Target, an antibiotic biosynthesis monooxygenase from Novosphingobium: MILVIGTFRIPPENLALALPLAERVVHATRAEDGCIAYSYAQDLLDPGLIHVSEKWRDRAALDAHFKTAHMQAWITERASLALHDRAIRVFESDEGVAV

Starting binder, a 126-residue nanobody: QVQLQESGGGLVQAGGSLRLSCAASGGTDNIYIMAWFRQAPGKAREFAAGINVDDGNTDYEDSVKGRFTISRDNAKNTMYLQMNSLKPEDTAVYYCAAITPIYDEDGYLIDFDDYWGKGTQVTVSS

A model of the two together, with the target as the first chain:
Amino acid sequence: MILVIGTFRIPPENLALALPLAERVVHATRAEDGCIAYSYAQDLLDPGLIHVSEKWRDRAALDAHFKTAHMQAWITERASLALHDRAIRVFESDEGVAV
Amino acid sequence: QVQLQESGGGLVQAGGSLRLSCAASGGTDNIYIMAWFRQAPGKAREFAAGINVDDGNTDYEDSVKGRFTISRDNAKNTMYLQMNSLKPEDTAVYYCAAITPIYDEDGYLIDFDDYWGKGTQVTVSS
Repeated sequence: MILVIGTFRIPPENLALALPLAERVVHATRAEDGCIAYSYAQDLLDPGLIHVSEKWRDRAALDAHFKTAHMQAWITERASLALHDRAIRVFESDEGVAV
Repeated sequence: QVQLQESGGGLVQAGGSLRLSCAASGGTDNIYIMAWFRQAPGKAREFAAGINVDDGNTDYEDSVKGRFTISRDNAKNTMYLQMNSLKPEDTAVYYCAAITPIYDEDGYLIDFDDYWGKGTQVTVSS
């Protein structure tokens, strides 16, 4: 299983432009084969800080995700929104234990 | 490092046509997507059209669908935007962008970066 965890920043003035783009990519990504979980979340105390949490069945599923039409649309259309300070890590993991 | 140069902008009457070109150089074998953005006076820079370098798939902003056509030549170093049925609201600086992959130390794709041209002015008169 692959975990993708971290943050990126967007200037707060660009959030309104980013939200419909992010909504489309998140909705479409959640329907992909091998996507277990996929979420972008705004930080409660820092409106320009976006948290990323993803779970993928395997590396092949994550690689296929980058080739989808919805991911291509997202990376292209977001290019002018000044996303910055990307701090995202990829982990290989088991399922963990429920607590 | 990717370098981009736009050309083909100018003044045209409403209903007219223009063809923009974007020549890419330096590290062009890493380009994943090429795109056109435009910035009208007092507005944010916004997506107009994009093309995937590998499979040729295209995407368009709704207001330009059916009027604009993005393409690449066989050499894969030059992108074009054919703009037909131009309207005064198409008046903007048009920017070429290139989207390139970012890999980690182990060769895994982790994100994408963007490179920009200087822009070319398109003015559509009434």

The site was mostly helical, running across the target's Phe66, Gln72, Ile75, Thr76 and Ala79 to Ser80, with Arg59, Arg78 and Arg86 supplying positive charge. The binder's CDR1 lay against Gln72, Ile75 and Thr76, its CDR3 reached Phe66 and the arginines, and its framework covered Thr76, Glu77, Ala79 and Ser80. Numbering is sequential along each chain and follows no antibody scheme.

Every structure and outcome here was computed, and no affinity was measured. Each step made replacements in the binder and was compared with the baseline, the best design up to that point.

In the first step, introducing leucine in place of Asp55, asparagine in place of Asp59, histidine in place of Tyr108 and proline in place of Asp111 was predicted to lower binding sharply. No reliable complex emerged. The binder's Asp111 had formed salt bridges with the target's Arg78 and Arg86, which proline cannot do, but any of the four replacements could have contributed.

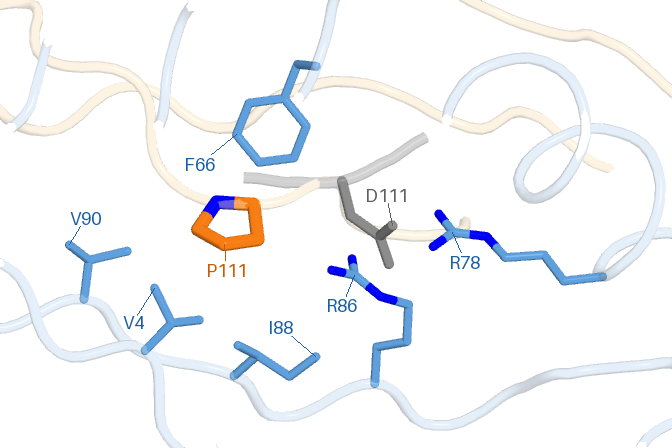
Proline in place of Asp111 near the target's Arg78 and Arg86, with the old side chain gray, the new one orange and target residues blue. Only one of the repeated predictions is pictured each time, with dashes for its possible hydrogen bonds; only those that persist from model to model count as bonds in the text.

Once phenylalanine was put in place of Tyr32 in CDR1, the modelled binder gripped about as tightly as the baseline. Removing the hydroxyl cost hydrogen bonds to the target's Gln72 and Phe66 backbone, while the ring still rested on Gln72 and Ile75. Those bonds apparently added little, perhaps because water satisfies such groups equally well. Tyrosine stayed for now.

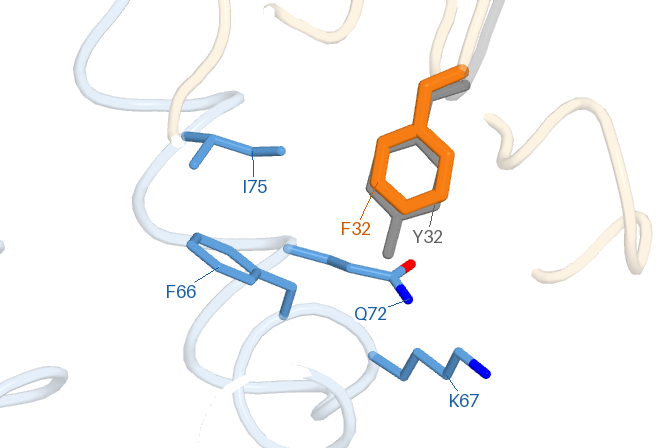
Phenylalanine in place of Tyr32, with the target's Phe66, Gln72 and Ile75.

Phenylalanine in place of Tyr32, arginine in place of Glu105 and proline in place of Leu109 together made no real difference to predicted binding. The binder's position 105 had no lasting target contact with either charge, and proline took over leucine's contact with the target's Phe66. Framework Phe37 also reached the target's Thr76, but the baseline was unchanged.

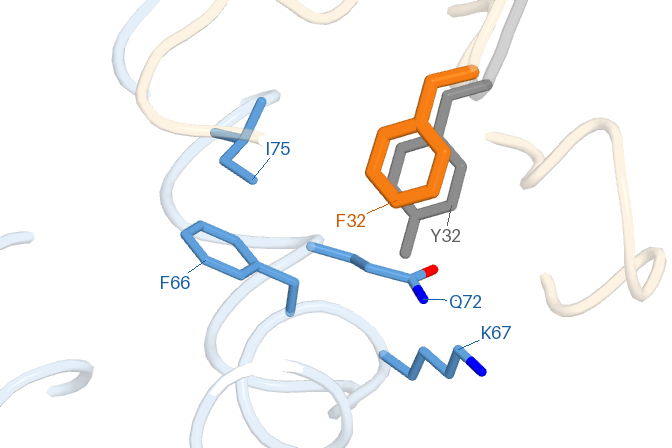
Phenylalanine in place of Tyr32, beside the target's Gln72 and Ile75.

For leucine in place of Phe112, alone, the predicted direction of binding was steeply downward. This CDR3 ring had lain against the target's Phe66 and Ile75, and without it the binder could not be placed with confidence. Since leucine is also hydrophobic, the size or flat aromatic shape of phenylalanine probably mattered.

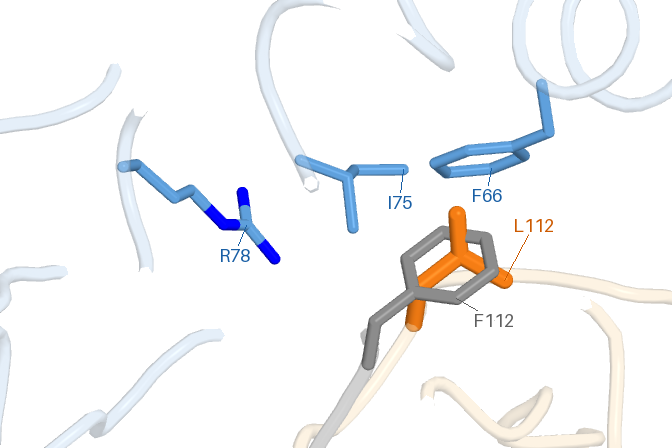
Leucine in place of Phe112, with the target's Phe66, Ile75 and Arg78.

Introducing phenylalanine in place of Tyr32, isoleucine in place of Asn57, proline in place of Leu109 and glutamate in place of Asp114 raised predicted binding, and all four entered the baseline. The binder's Pro109 and Glu114 kept the contacts with the target's Phe66 and Ala79, Phe32 now leaned only on Gln72, and Ile57 had no steady partner. Elsewhere, the binder's Ile99 reached Thr76 and its Tyr108 reached Leu62, while Ile33 left Ile75 and Asp111 lost its salt bridge to Arg78. Extra nonpolar packing may have helped, but no single replacement could be credited.

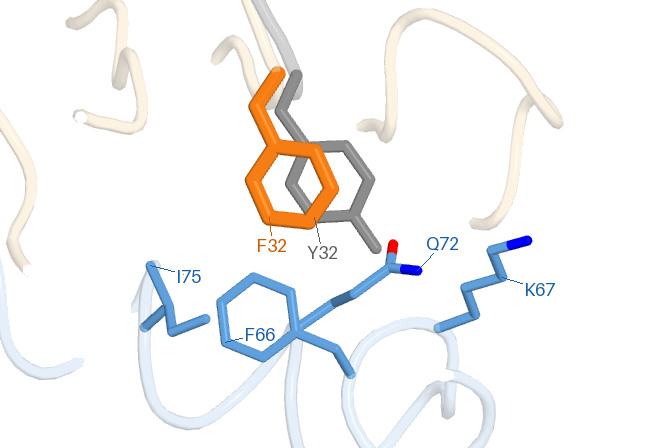
Phenylalanine in place of Tyr32, near the target's Phe66, Lys67, Gln72 and Ile75.

Once tyrosine went in place of both Ala35 and Asp59, and phenylalanine in place of Ile99, the predicted grip was far looser, with no trustworthy pose. The binder's Ala35 had just grazed the target's Thr76, and its Ile99 had sat against Ile75 and Thr76. Adding three aromatic rings may have crowded this helix. The set was dropped.

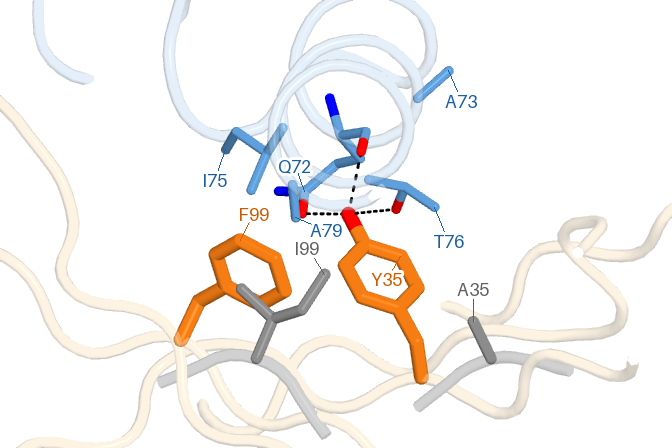
Phenylalanine in place of Ile99 and tyrosine in place of Ala35, facing the target's Ile75 and Thr76.

In this binder, alanine in place of Ile110 boosted predicted binding and was kept. Isoleucine had only brushed the target's Arg86, whereas alanine hydrogen-bonded to it through the binder's backbone. The smaller side chain plausibly let CDR3 settle closer. In CDR2, Asp55 also gained a hydrogen bond to the target's Gln72, and Asp59 came to rest on Ala73.

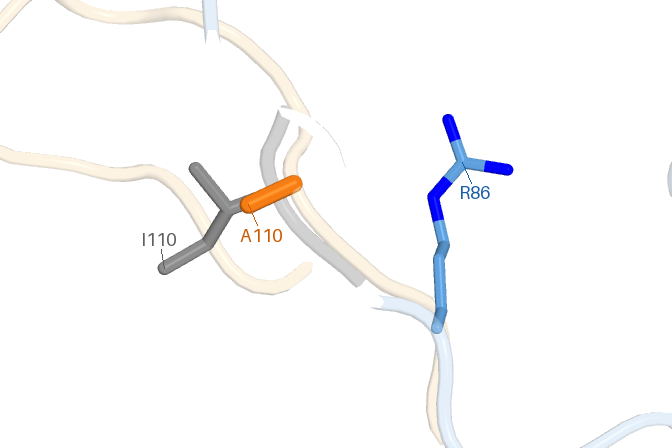
Alanine in place of Ile110, next to the target's Arg86.

With serine in place of both Asn30 and Asn52, and threonine in place of Asp106, predicted binding moved upward, and all three were carried forward. The binder's Ser52 preserved the hydrogen bond to the target's Gln72 with less bulk, although Asp55 lost its own. Thr106 kept a backbone hydrogen bond to the target's Arg59 and added another through its side chain. Position 30 made no steady contact before or after. The extra bond to Arg59 was a reasonable explanation, though it was not isolated.

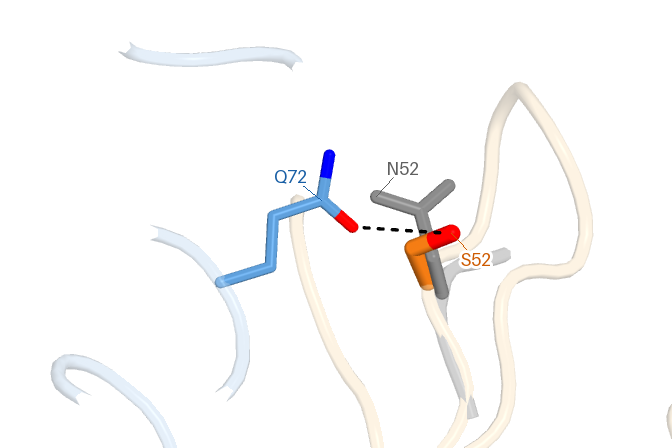
Serine in place of Asn52, beside the target's Gln72.

Introducing histidine in place of Phe32, threonine in place of Gly50, valine in place of Ile99 and lysine in place of Tyr108 lowered predicted binding greatly and left no dependable pose. In the baseline, the binder's Tyr108 by now covered the target's Leu62, Phe66, Ile88 and Val90, a nonpolar patch poorly suited to a charged lysine. Threonine also added bulk close to the target's Thr76, and valine shortened the side chain touching Ile75, so the blame could not be assigned.

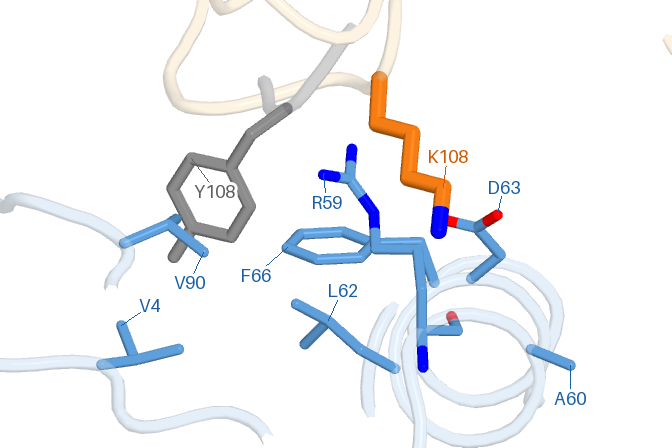
Lysine in place of Tyr108, laid onto the earlier design's pose near the target's Leu62, Phe66 and Val90.

Once tyrosine was put in place of Phe32, asparagine in place of Ser52, leucine in place of Pro109 and isoleucine in place of Ala110, the binder was predicted to grip much more loosely. All four restored starting residues. Asn52 and Leu109 held their positions' contacts and Tyr32 shifted to the target's Ile75, but Ile110 lost the backbone bond to Arg86. Contacts with the target's Ala69 and Ala73 went too, as did Thr106's backbone bond to Arg59. The binder's Asp111 regained its salt bridge to Arg78, which evidently did not compensate.

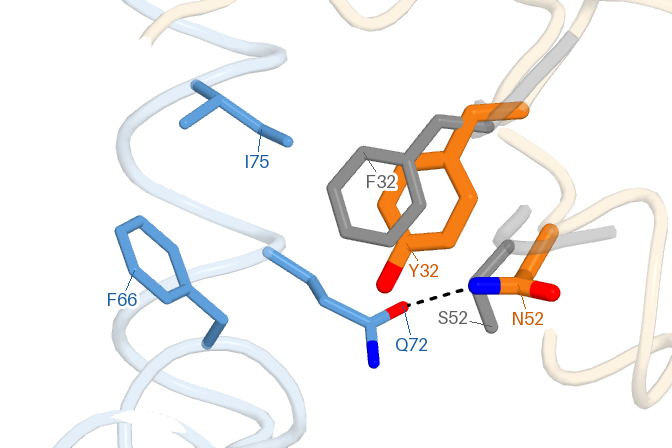
Tyrosine in place of Phe32 and asparagine in place of Ser52, with the target's Phe66, Gln72 and Ile75.

Serine in place of both Ile57 and Glu114, with arginine in place of Thr106, reduced predicted binding heavily. The binder's Ile57 had by then settled on the target's Ala69, and Glu114 on Ala79, while the two serines only skimmed the surface. Arg106 lost both hydrogen bonds to the target's Arg59, possibly because like charges repel. Packing against Ile75, Ala73 and Ile88 also thinned, and the baseline stood.

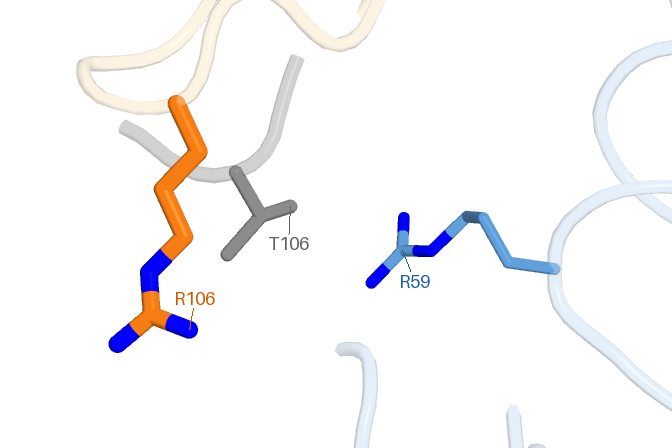
Arginine in place of Thr106, with the target's Arg59.

For isoleucine in place of Phe32, glutamate in place of Asp59, and leucine in place of both Thr106 and Phe112, the predicted direction was far downward, without a credible complex. Leu112 had already been damaging alone, so it might have been enough here. Leucine at the binder's position 106 also lacked a hydroxyl to offer the target's Arg59.

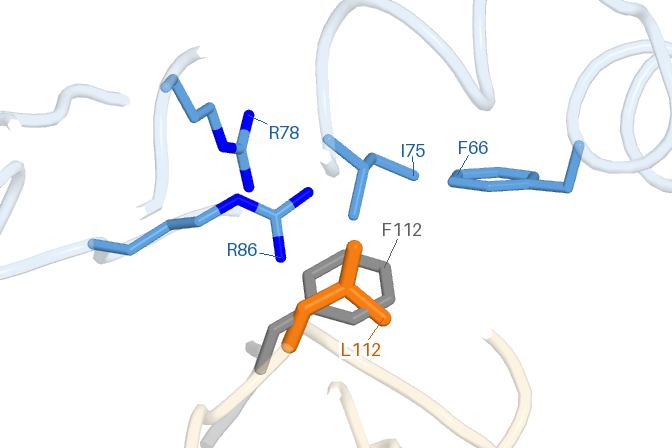
Leucine in place of Phe112, laid onto the earlier design's pose beside the target's Phe66 and Ile75.

Introducing phenylalanine in place of Ile33, valine in place of Ile99 and isoleucine in place of Ala110 was predicted to lower binding drastically. The binder again had no well-defined placement. Its Ile33 had fitted against the target's Gln72, Ile75 and Thr76, and Ile99 against Ile75. Enlarging one and trimming the other may have spoiled that fit, while Ile110 reversed an earlier gain.

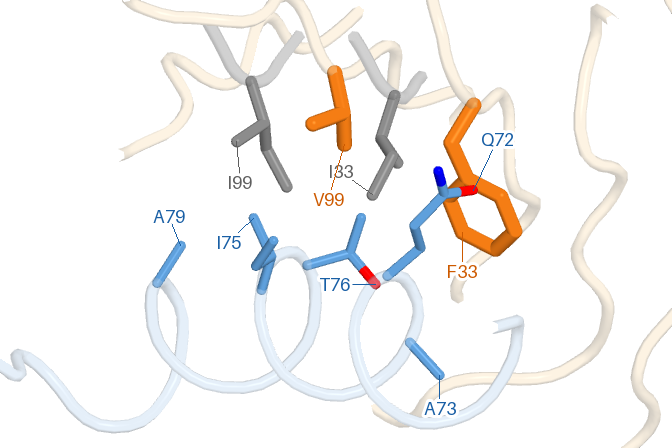
Phenylalanine in place of Ile33 and valine in place of Ile99, along the target's Gln72, Ile75 and Thr76.

Once alanine alone was put in place of Ile57, the modelled grip was looser than the baseline's, though the drop was less severe. Alanine did not reach the target's Ala69, and the binder's Asp59 came away from Ala73. This suggested that isoleucine's longer nonpolar side chain helped seat CDR2 on the helix, and it was retained.

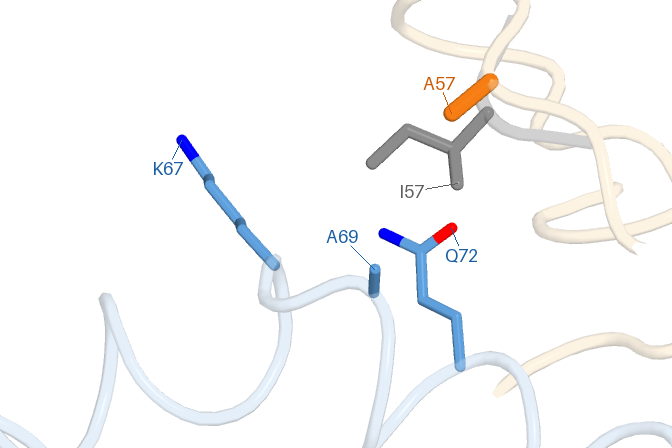
Alanine in place of Ile57, near the target's Lys67, Ala69 and Gln72.

In this binder, histidine in place of Ser52, serine in place of Asp55 and aspartate in place of Thr106 reduced predicted binding by a wide margin. His52 still hydrogen-bonded to the target's Gln72 and pressed against it, but the binder's Phe32 lost its contact there, perhaps through crowding. Ser55 remained peripheral. Asp106 kept only the backbone bond to the target's Arg59, so an opposite charge did not guarantee a salt bridge. Contacts with Ala73 and Ile88 also disappeared.

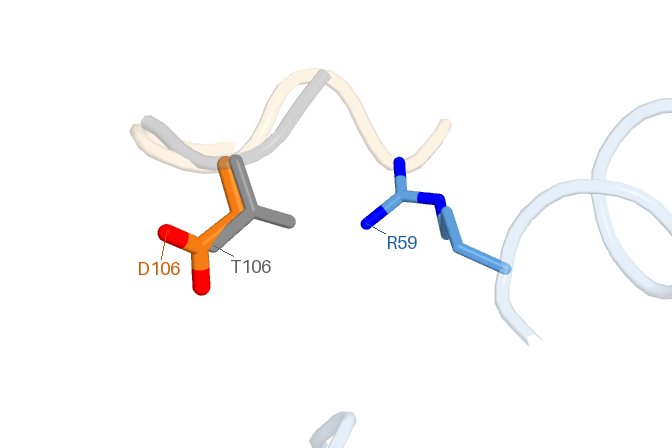
Aspartate in place of Thr106, with the target's Arg59.

With aspartate in place of Phe32, asparagine in place of Ser52, phenylalanine in place of Tyr108 and isoleucine in place of Ala110, predicted binding fell a long way and no convincing pose remained. Aspartate swapped the ring lying on the target's Gln72 for a small charged group, and Ile110 again undid the favored alanine. In that company, the value of Tyr108's hydroxyl could not be judged.

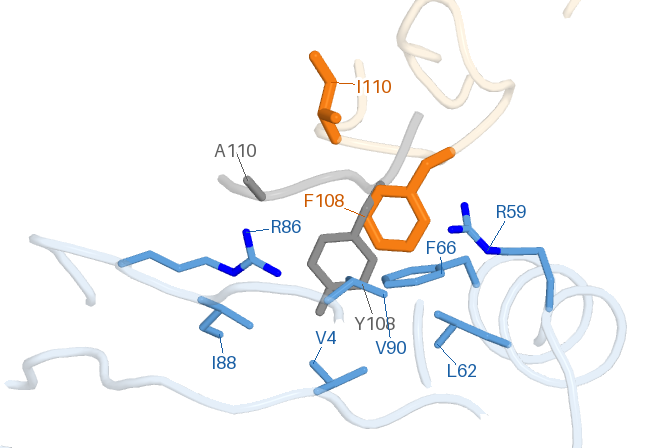
Phenylalanine in place of Tyr108 and isoleucine in place of Ala110, with the target's Leu62, Phe66, Arg86 and Ile88.

Introducing leucine in place of Ile33, aspartate in place of Gly107, and arginine in place of both Asp59 and Tyr108 lowered predicted binding markedly. The binder's Arg108 left the nonpolar patch, forming a salt bridge with the target's Asp63 but sitting close to the target's Arg59. Leu33 lost Thr76, Asp107 found no partner, and the binder's new Arg59 rested on Ala73 without pairing with Glu77. The binder's Asp104 and Asp111 gained salt bridges, yet these apparently could not offset the lost packing and hydrogen bonds.

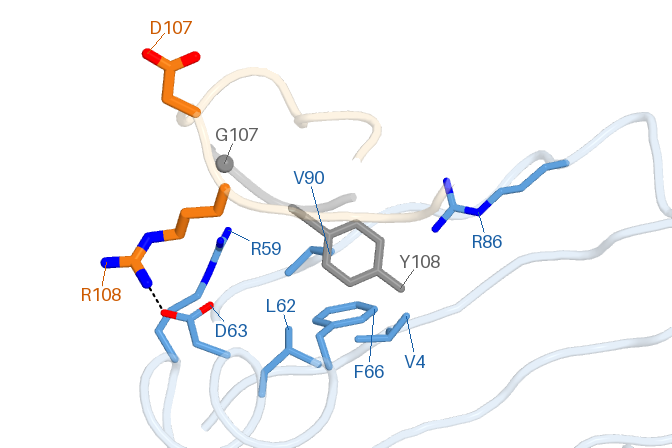
Arginine in place of Tyr108 and aspartate in place of Gly107, with the target's Arg59, Leu62, Asp63 and Phe66.

The best design overall came from the eighth step, with a confidently modelled interface and far better predicted binding than the start. It carried Ser30, Phe32, Ser52, Ile57, Thr106, Pro109, Ala110 and Glu114.

Final sequence: QVQLQESGGGLVQAGGSLRLSCAASGGTDSIFIMAWFRQAPGKAREFAAGISVDDGITDYEDSVKGRFTISRDNAKNTMYLQMNSLKPEDTAVYYCAAITPIYDETGYPADFDEYWGKGTQVTVSS

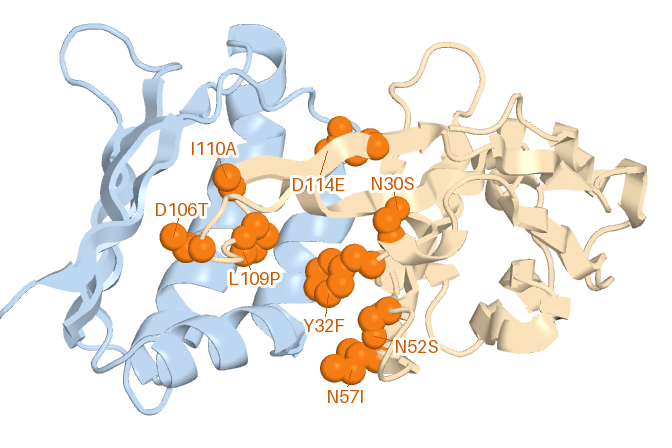
The whole final complex, with the target pale blue, the binder pale orange and side chains that differ from the start as orange spheres.

For this target, the predictions favored close nonpolar packing supported by a few hydrogen bonds. The clearest evidence came from single replacements in the binder: phenylalanine at 112 against the target's Ile75, a small residue at 110 so the backbone could reach Arg86, and isoleucine at 57 against Ala69. At 32, tyrosine and phenylalanine performed alike when compared directly.

Grouped replacements gave weaker support to keeping the binder's Tyr108 on the target's Leu62, Phe66, Ile88 and Val90, isoleucines at 33 and 99 against Ile75, and small hydroxyl side chains at 52 and 106 for Gln72 and Arg59. The binder's framework residues Phe37, Arg45, Phe47 and Trp116 covered the far end of the site but were never varied.

The predictions argued against shrinking the binder's Phe112 or Ile57, restoring bulk at 110 and, less directly, crowding the target's Thr76 or putting a positive charge at binder position 106 or 108. Extra salt bridges did not rescue designs that had given up packing and hydrogen bonds.